Designing a minibinder against the HigA family addiction module antidote protein from Bacillota

Target sequence: METEQNTIGLSNDFIIHPGETLAEVLKDRKMSQKELAIRTRMTEKYISAVISGQENISSSFANKLEYALGIEKEFWINLQANYEREKKDVRENI

Starting binder: SKSIEELKDEFDDLIKKAAKKIKSEKSKKILREIKKHLIFIFEFYKTPKSRELLDEVLKSLDDVDVDGDPDLEEILKEIKAILRAVKAQ

Predicted complex (target, then binder):
């Protein structure tokens, strides 16, 4: 059976980091990263790192997102878990 | 009738199959944007915003290059059918 290793670029191109979803929520609500940082009591640098895919969404941050955005923490936790599963699938096919 | 979770599972499988067959960088970007919108669509499927995104995604699927691949063409048709089923919820 052919694996994903010969198409690793395709698989990586297709993986959505949870921070991209957070960025779309902010865009839809016209909320700045600065405002989110204030609401979550996080730094702007931390928010920027999550949105750029450099930092993962922890369960602690998911809880803060629930209070700040009204989107259940389970949504963010599941989104992060699916991302990690997809990333693992790509690495195992290398 | 299928639940929204069953439709999401079917979509996830079909998107993976489509991603393996798409060759052009333009079409990869289109499918990636579609996947990004569908995260919202499946989680918030009864909202007016998700309905607008559904319509955008259905249009965007027509822009994916199938390059004469009948299997990819069928996969995209199945994805459209799933999205129409979600819209009918």
């Amino acid at each position: 059976m052919e694996t994903e290793q010969n198409t690793i670029g395709l698989s990586n191109d297709f993986i959505i980091h949870p921070g991209e979803t957070l960025a779309e929520v902010l865009k839809d609500r016209k909320m700045s990263q600065k405002e989110l940082a204030i609401r979550t009591r996080m730094t702007e640098k931390y928010i920027s790192a999550v949105i750029s895919g450099q930092e993962n969404i922890s369960s602690s941050f998911a809880n803060k997102l629930e209070y700040a955005l009204g989107i259940e923490k389970e949504f963010w936790i599941n989104l992060q878990a699916n991302y990690e599963r997809e990333k693992k699938d790509v690495r195992e096919n290398i | 009738s299928k639940s929204i979770e069953e439709l999401k599972d079917e979509f996830d499988d079909l998107i993976k199959k489509a991603a393996k067959k798409i060759k052009s960088e333009k079409s990869k970007k289109i499918l990636r944007e579609i996947k990004k919108h569908l995260i919202f669509i499946f989680e918030f499927y009864k909202t007016p915003k998700s309905r607008e995104l559904l319509d955008e995604v259905l249009k965007s699927l027509d822009d994916v290059d199938v390059d004469g691949d009948p299997d990819l063409e069928e996969i995209l048709k199945e994805i459209k059918a799933i999205l129409r089923a979600v819209k009918a919820q």

All structures and binding outcomes here are predictions, with no experimental measurement behind them.

1. What does Leu61Ile, in the binder's third helix, do to target engagement? It is predicted to strengthen it, and the mutant becomes the baseline. Neither side chain makes steady contact with the target. Elsewhere, binder His37 gains a hydrogen bond to target Glu24 and binder Ile39 leaves target Phe75, but the contacts offer no clear explanation for the gain.

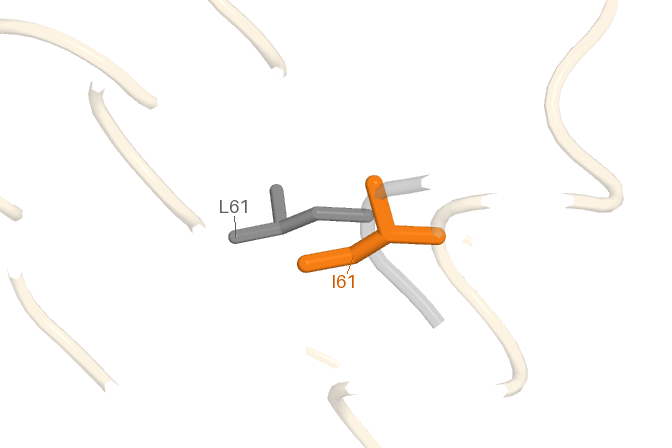
Leu61Ile, with no target residue near enough to draw; close-ups show old side chains in gray, new ones in orange and target residues in blue. In every panel, a dashed line is a polar contact in that particular model; the text counts only contacts that most of the models share.

2. Is Ile39Thr, in the binder's second helix, an upgrade or a downgrade? A large predicted downgrade, so the baseline stays. Isoleucine rests against target Ile16, Thr21 and Leu79, whereas threonine touches only Phe75. A smaller, more polar side chain probably fills this largely hydrophobic patch poorly.

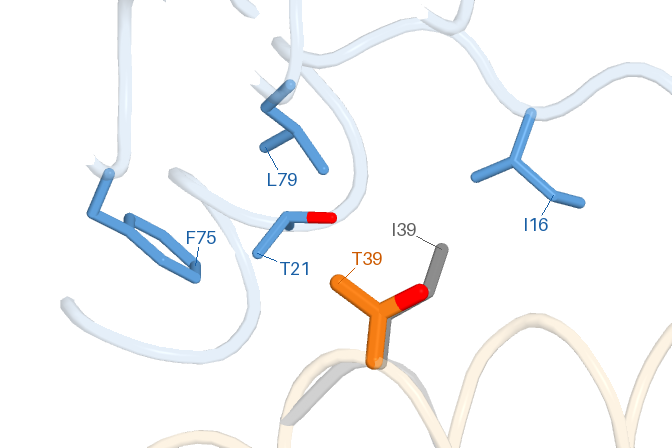
Ile39Thr with target Ile16, Thr21, Phe75 and Leu79.

3. Is it true that Leu14Val, in the binder's first helix, favors binding over the baseline? True, as modelled, and the mutation is kept. Neither residue holds a contact with the target, so the effect is presumably indirect. Binder Ile15 now meets target Phe14 and binder Lys28 meets target Asp13, while binder Arg32 leaves Phe14 and the His37 hydrogen bond disappears.

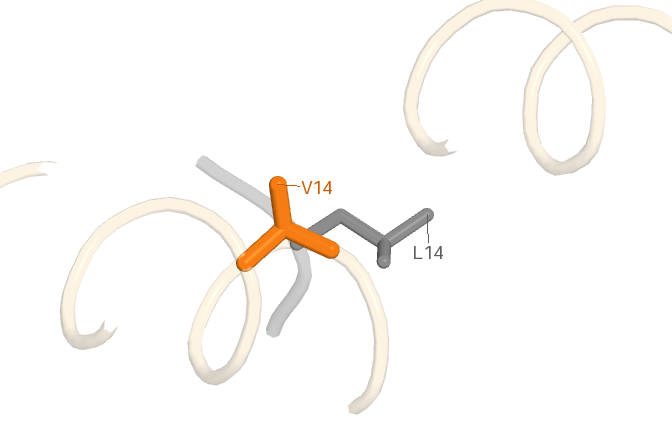
Leu14Val, with no target residue near enough to draw.

4. Would you agree that Lys49Leu, in the third helix, makes a better binder? The prediction disagrees: it binds worse and is dropped. Lysine forms a salt bridge with target Asp28, and leucine can only lean against that carboxylate. Losing the charge pair likely outweighs the new contacts of binder Lys35 with target Phe14 and binder His37 with target Glu24.

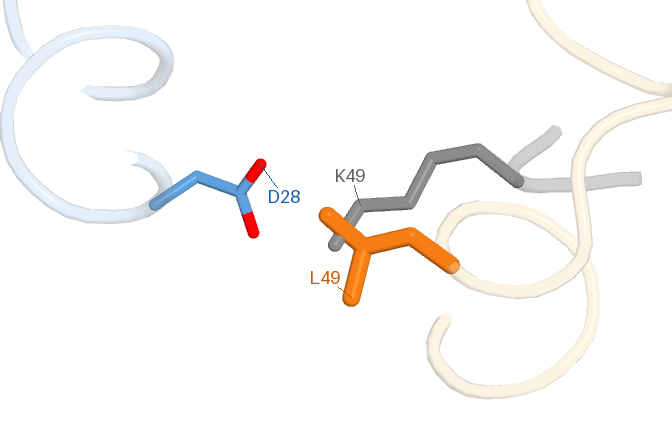
Lys49Leu with target Asp28.

5. Can the Phe44Tyr mutant, altered in a binder loop, out-bind the baseline? No, it is predicted to tie, and phenylalanine stays. Both rings lie against target Phe75. Tyrosine's hydroxyl adds a hydrogen bond to target Glu72, but the contact with Ile71 goes, and the two changes may cancel.

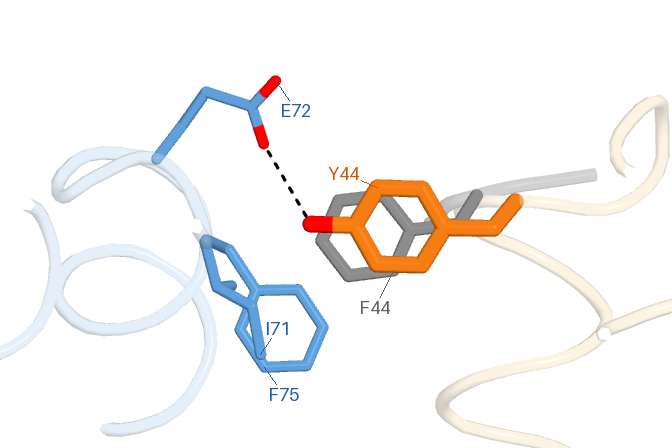
Phe44Tyr with target Ile71, Glu72 and Phe75.

6. Does Ile39Leu weaken or strengthen the binder's grip? It weakens the predicted grip and is set aside. Leucine keeps target Leu79 but loses Ile16. Binder Lys36 also slips off target Glu24 and the bridge from binder Lys49 to target Asp28 breaks, although new contacts form with target Arg85, Phe14 and Asn78. Since leucine and threonine both lose Ile16, the site seems to need isoleucine's shape as well as its hydrophobicity.

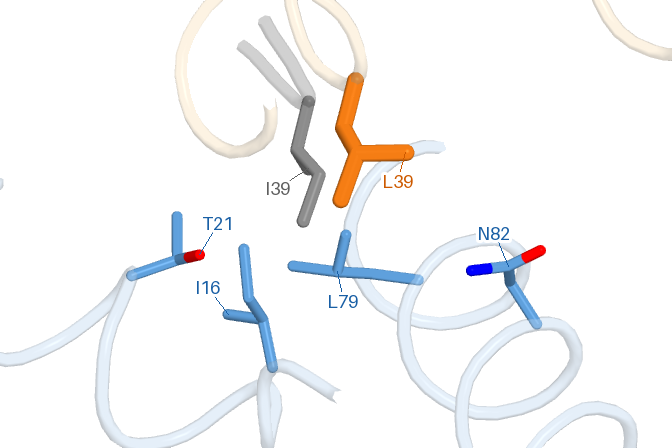
Ile39Leu with target Ile16, Thr21, Leu79 and Asn82.

7. What follows from pairing Asp12Asn in the first helix with Leu31Ala in the second? Much weaker predicted engagement, so neither is kept. Asparagine removes a negative charge near target Glu86, which ought to be welcome. Alanine still touches target Phe14 but offers less surface, and binder Ile15 and Arg32 lose their packing on target Phe14 and Ile16, respectively. Thinner packing is a plausible cause, though neither mutation is tested alone.

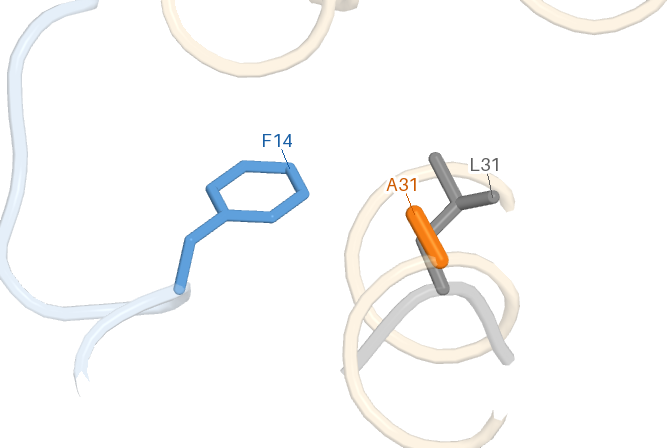
Leu31Ala with target Phe14.

8. Is Ala18Met, in the first helix, a step up or down for binding? Neither; the prediction is a sideways move, and the baseline stands. Alanine only grazes target Phe14, while methionine settles against it and binder Ile22 joins in. Binder Ile15 and Ala19 lose the same ring, however, so the larger side chain appears merely to redistribute the packing.

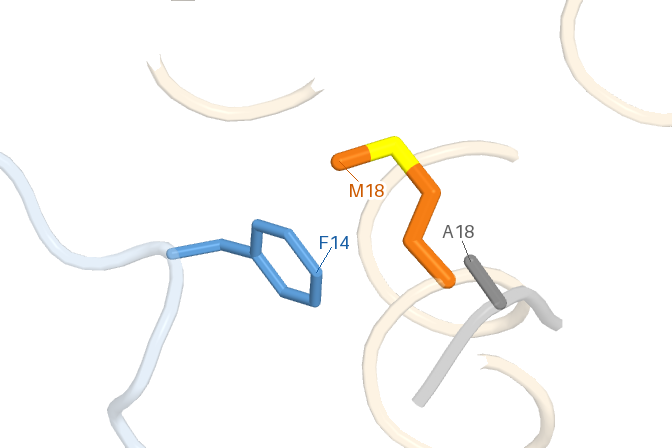
Ala18Met with target Phe14.

9. True or false: would Lys23Ile, in a binder loop, favor binding? False; computed binding is about the same, and lysine stays. Neither residue has a lasting contact with the target, so the added hydrophobic surface presumably has nothing to bury itself against.

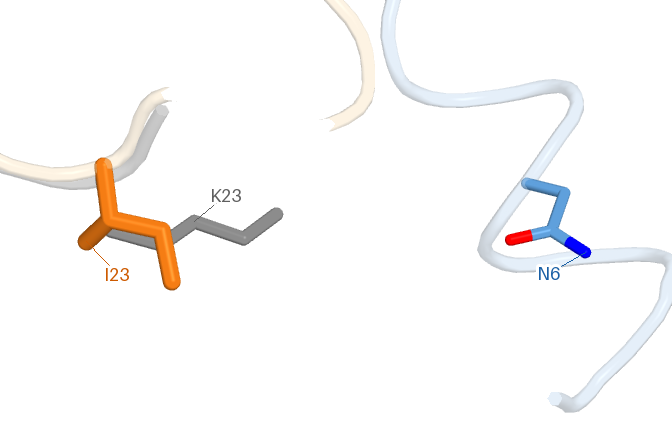
Lys23Ile with target Asn6.

10. Would you agree that Lys20Gln, in the first helix, improves on the baseline? The prediction rates them about equal, so it is not adopted. Lysine touches target Asn6, and glutamine finds no steady partner. That contact near the start of the target chain seems to contribute little.

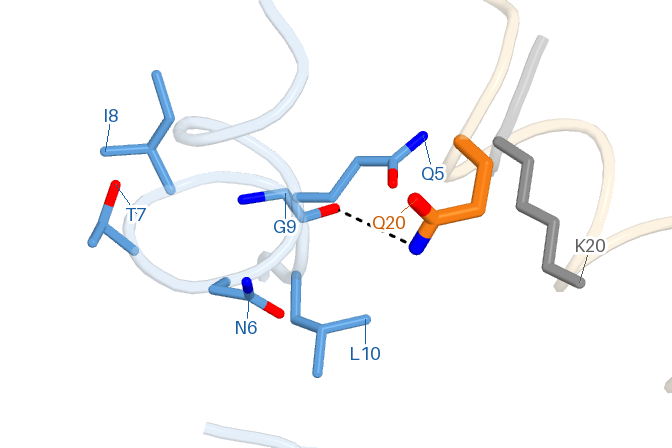
Lys20Gln with the target stretch from Gln5 to Leu10.

11. Can a mutant with Lys28Arg and Arg32Lys, both in the second helix, beat the baseline? No, it falls short in the prediction and is discarded. Arg28 keeps the salt bridge to target Asp13 and the contact with Phe14, though it stops packing against Asp13. Lys32 keeps target Ile16 and the bridge to Glu20, which binder Lys36 now also pairs with, but loses arginine's hydrogen bonds to the backbone of target Asp13 and Ile15. Arginine's branched tip can donate to several acceptors across a wider span, so its loss may be the cause, but the paired mutations leave this open.

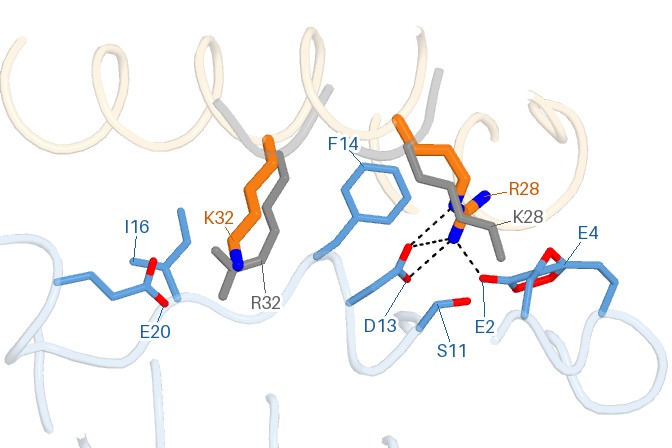
Lys28Arg and Arg32Lys with target residues including Asp13, Phe14, Ile16 and Glu20.

12. Does Lys36Phe, in the second helix, loosen or tighten the grip? Neither; the modelled grip is essentially unchanged, and lysine is retained. Lysine lies along target Ile16 and Glu24 and forms a salt bridge with the latter. Phenylalanine gives up the bridge but also covers Glu20 and Thr21, while binder Arg32 regains target Phe14. Broader packing apparently makes up for the charge pair.

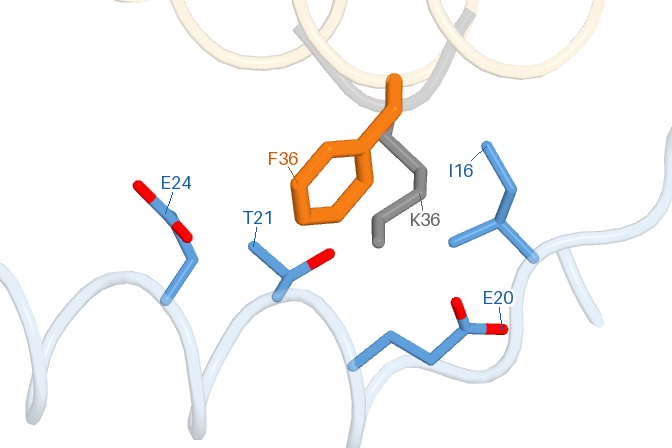
Lys36Phe with target Ile16, Glu20, Thr21 and Glu24.

13. What would you expect of Lys35Leu, also in the second helix? Predicted engagement is far weaker, and the baseline is unchanged. Lysine hydrogen-bonds to the backbone of target Phe14, rests on Ile16 and forms a salt bridge with Glu86. Leucine only packs against Phe14, and the binder shifts on the target. This suggests that lysine's long chain and charged tip help fix the binder's position.

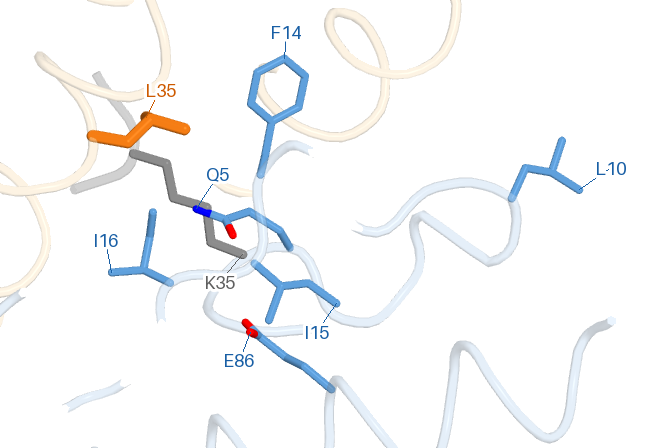
Lys35Leu with target residues including Phe14, Ile15, Ile16 and Glu86.

14. Is Ile15Met in the first helix, together with Glu43Asp in the second, an upgrade or a downgrade? A predicted upgrade, and both enter the baseline. Position 15 still contacts target Phe14, and position 43 still contacts target Phe75. Binder Lys35 gains packing on Phe14, and binder Lys36 gains a salt bridge to target Glu20. Flexible methionine or shorter aspartate may let the helices seat better, but neither can be credited alone.

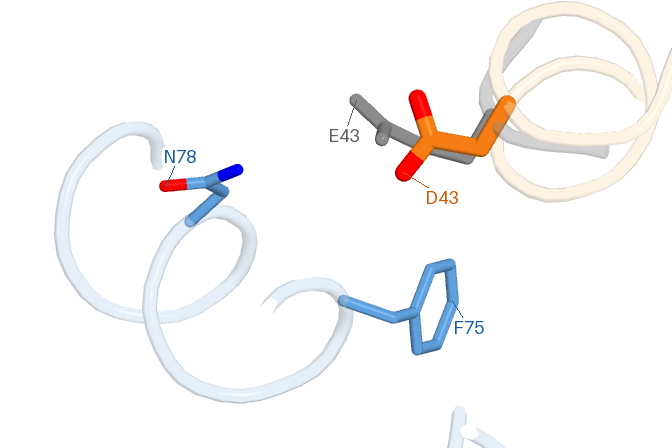
Glu43Asp with target Phe75 and Asn78.

15. Is it true that Leu38Met in the second helix, with Leu54Ile in the third, favors binding? False; predicted binding hardly moves, and both leucines stay. Neither position makes steady contact with the target before or after, and the swaps preserve hydrophobic character, which fits the neutral result.

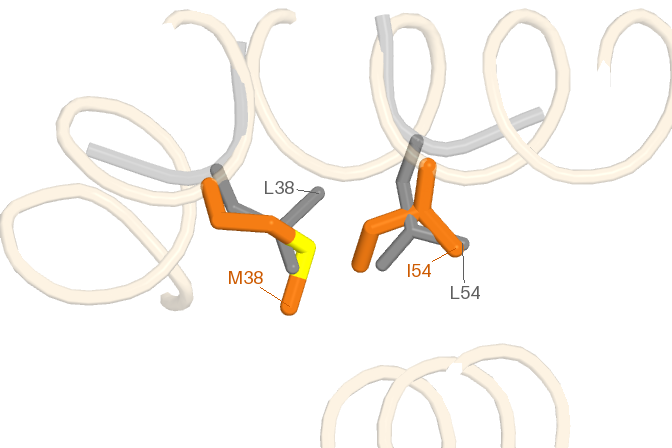
Leu38Met and Leu54Ile, with no target residue near enough to draw.

16. Would you agree that Arg32Ser with Asp43Arg makes a better binder? The prediction says it binds far worse, so both are rejected. Serine keeps the hydrogen bond to the backbone of target Asp13 but loses the one to Ile15, the packing on Phe14 and Ile16, and the bridge to Glu20. Arg43 stays on target Phe75 and adds a salt bridge to Glu72. The binder shifts, and among other changes its Lys36 loses the bridge to target Glu20 and its Glu25 approaches the like-charged target Asp13. Losing Arg32 is the likelier cause, though the mutations are not separated.

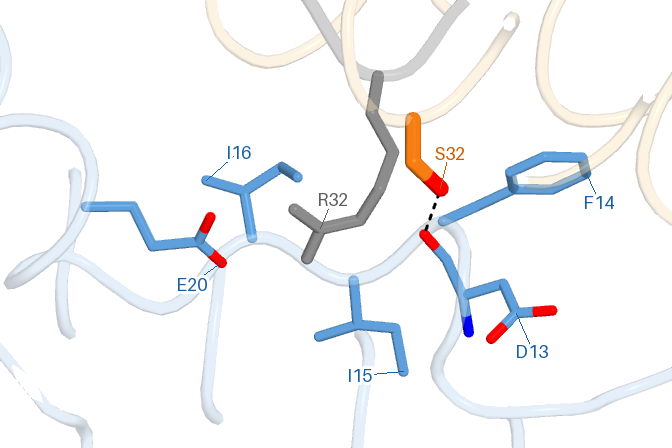
Arg32Ser with target Asp13, Phe14, Ile15, Ile16 and Glu20.

The best design overall is mutant 14, which carries Leu61Ile, Leu14Val, Ile15Met and Glu43Asp. It is predicted to bind far better than the starting binder, with a confidently modelled interface.

Final binder: SKSIEELKDEFDDVMKKAAKKIKSEKSKKILREIKKHLIFIFDFYKTPKSRELLDEVLKSIDDVDVDGDPDLEEILKEIKAILRAVKAQ

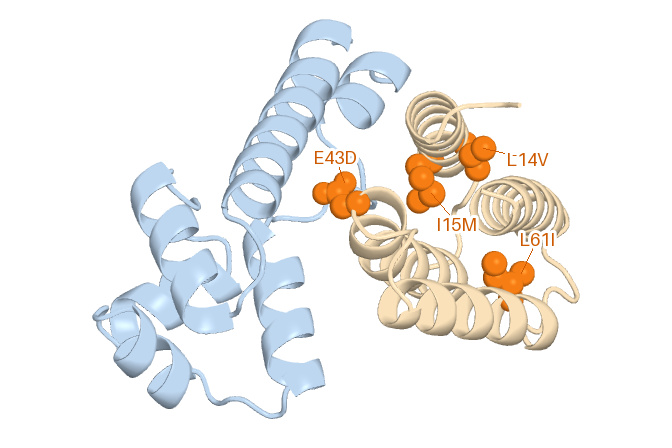
The whole final complex, with the target in pale blue, the binder in pale orange and the side chains that differ from the start as orange spheres.

The predictions favor a binder whose second helix combines hydrophobic packing with long, positively charged side chains. Lys35 links the target's Phe14 backbone to Glu86. Arg32 reaches the backbone of target Asp13 and Ile15 and pairs with Glu20, and both mutants that replace it fare worse, though each carries another mutation. Binder Lys28 and, from the third helix, Lys49 supply positive partners for target Asp13 and Asp28. Position 36 accepts either lysine or phenylalanine.

For packing, the predictions favor isoleucine at binder position 39, against target Ile16, Phe75 and Leu79, with the rings of Phe40 and Phe44 also meeting Phe75; tyrosine serves about as well at 44. Target Phe14 is surrounded by the binder's nonpolar Met15, Ala18, Ala19 and Leu31, and extra bulk at 18 brings no predicted benefit. Conservative changes away from the interface can help, as at binder positions 14 and 61, but do not always.

The changes to avoid, by these predictions, are leucine in place of Lys35 or Lys49 and threonine or leucine in place of Ile39. Replacing Arg32 or shrinking Leu31 also looks risky, on the less certain evidence of paired mutations.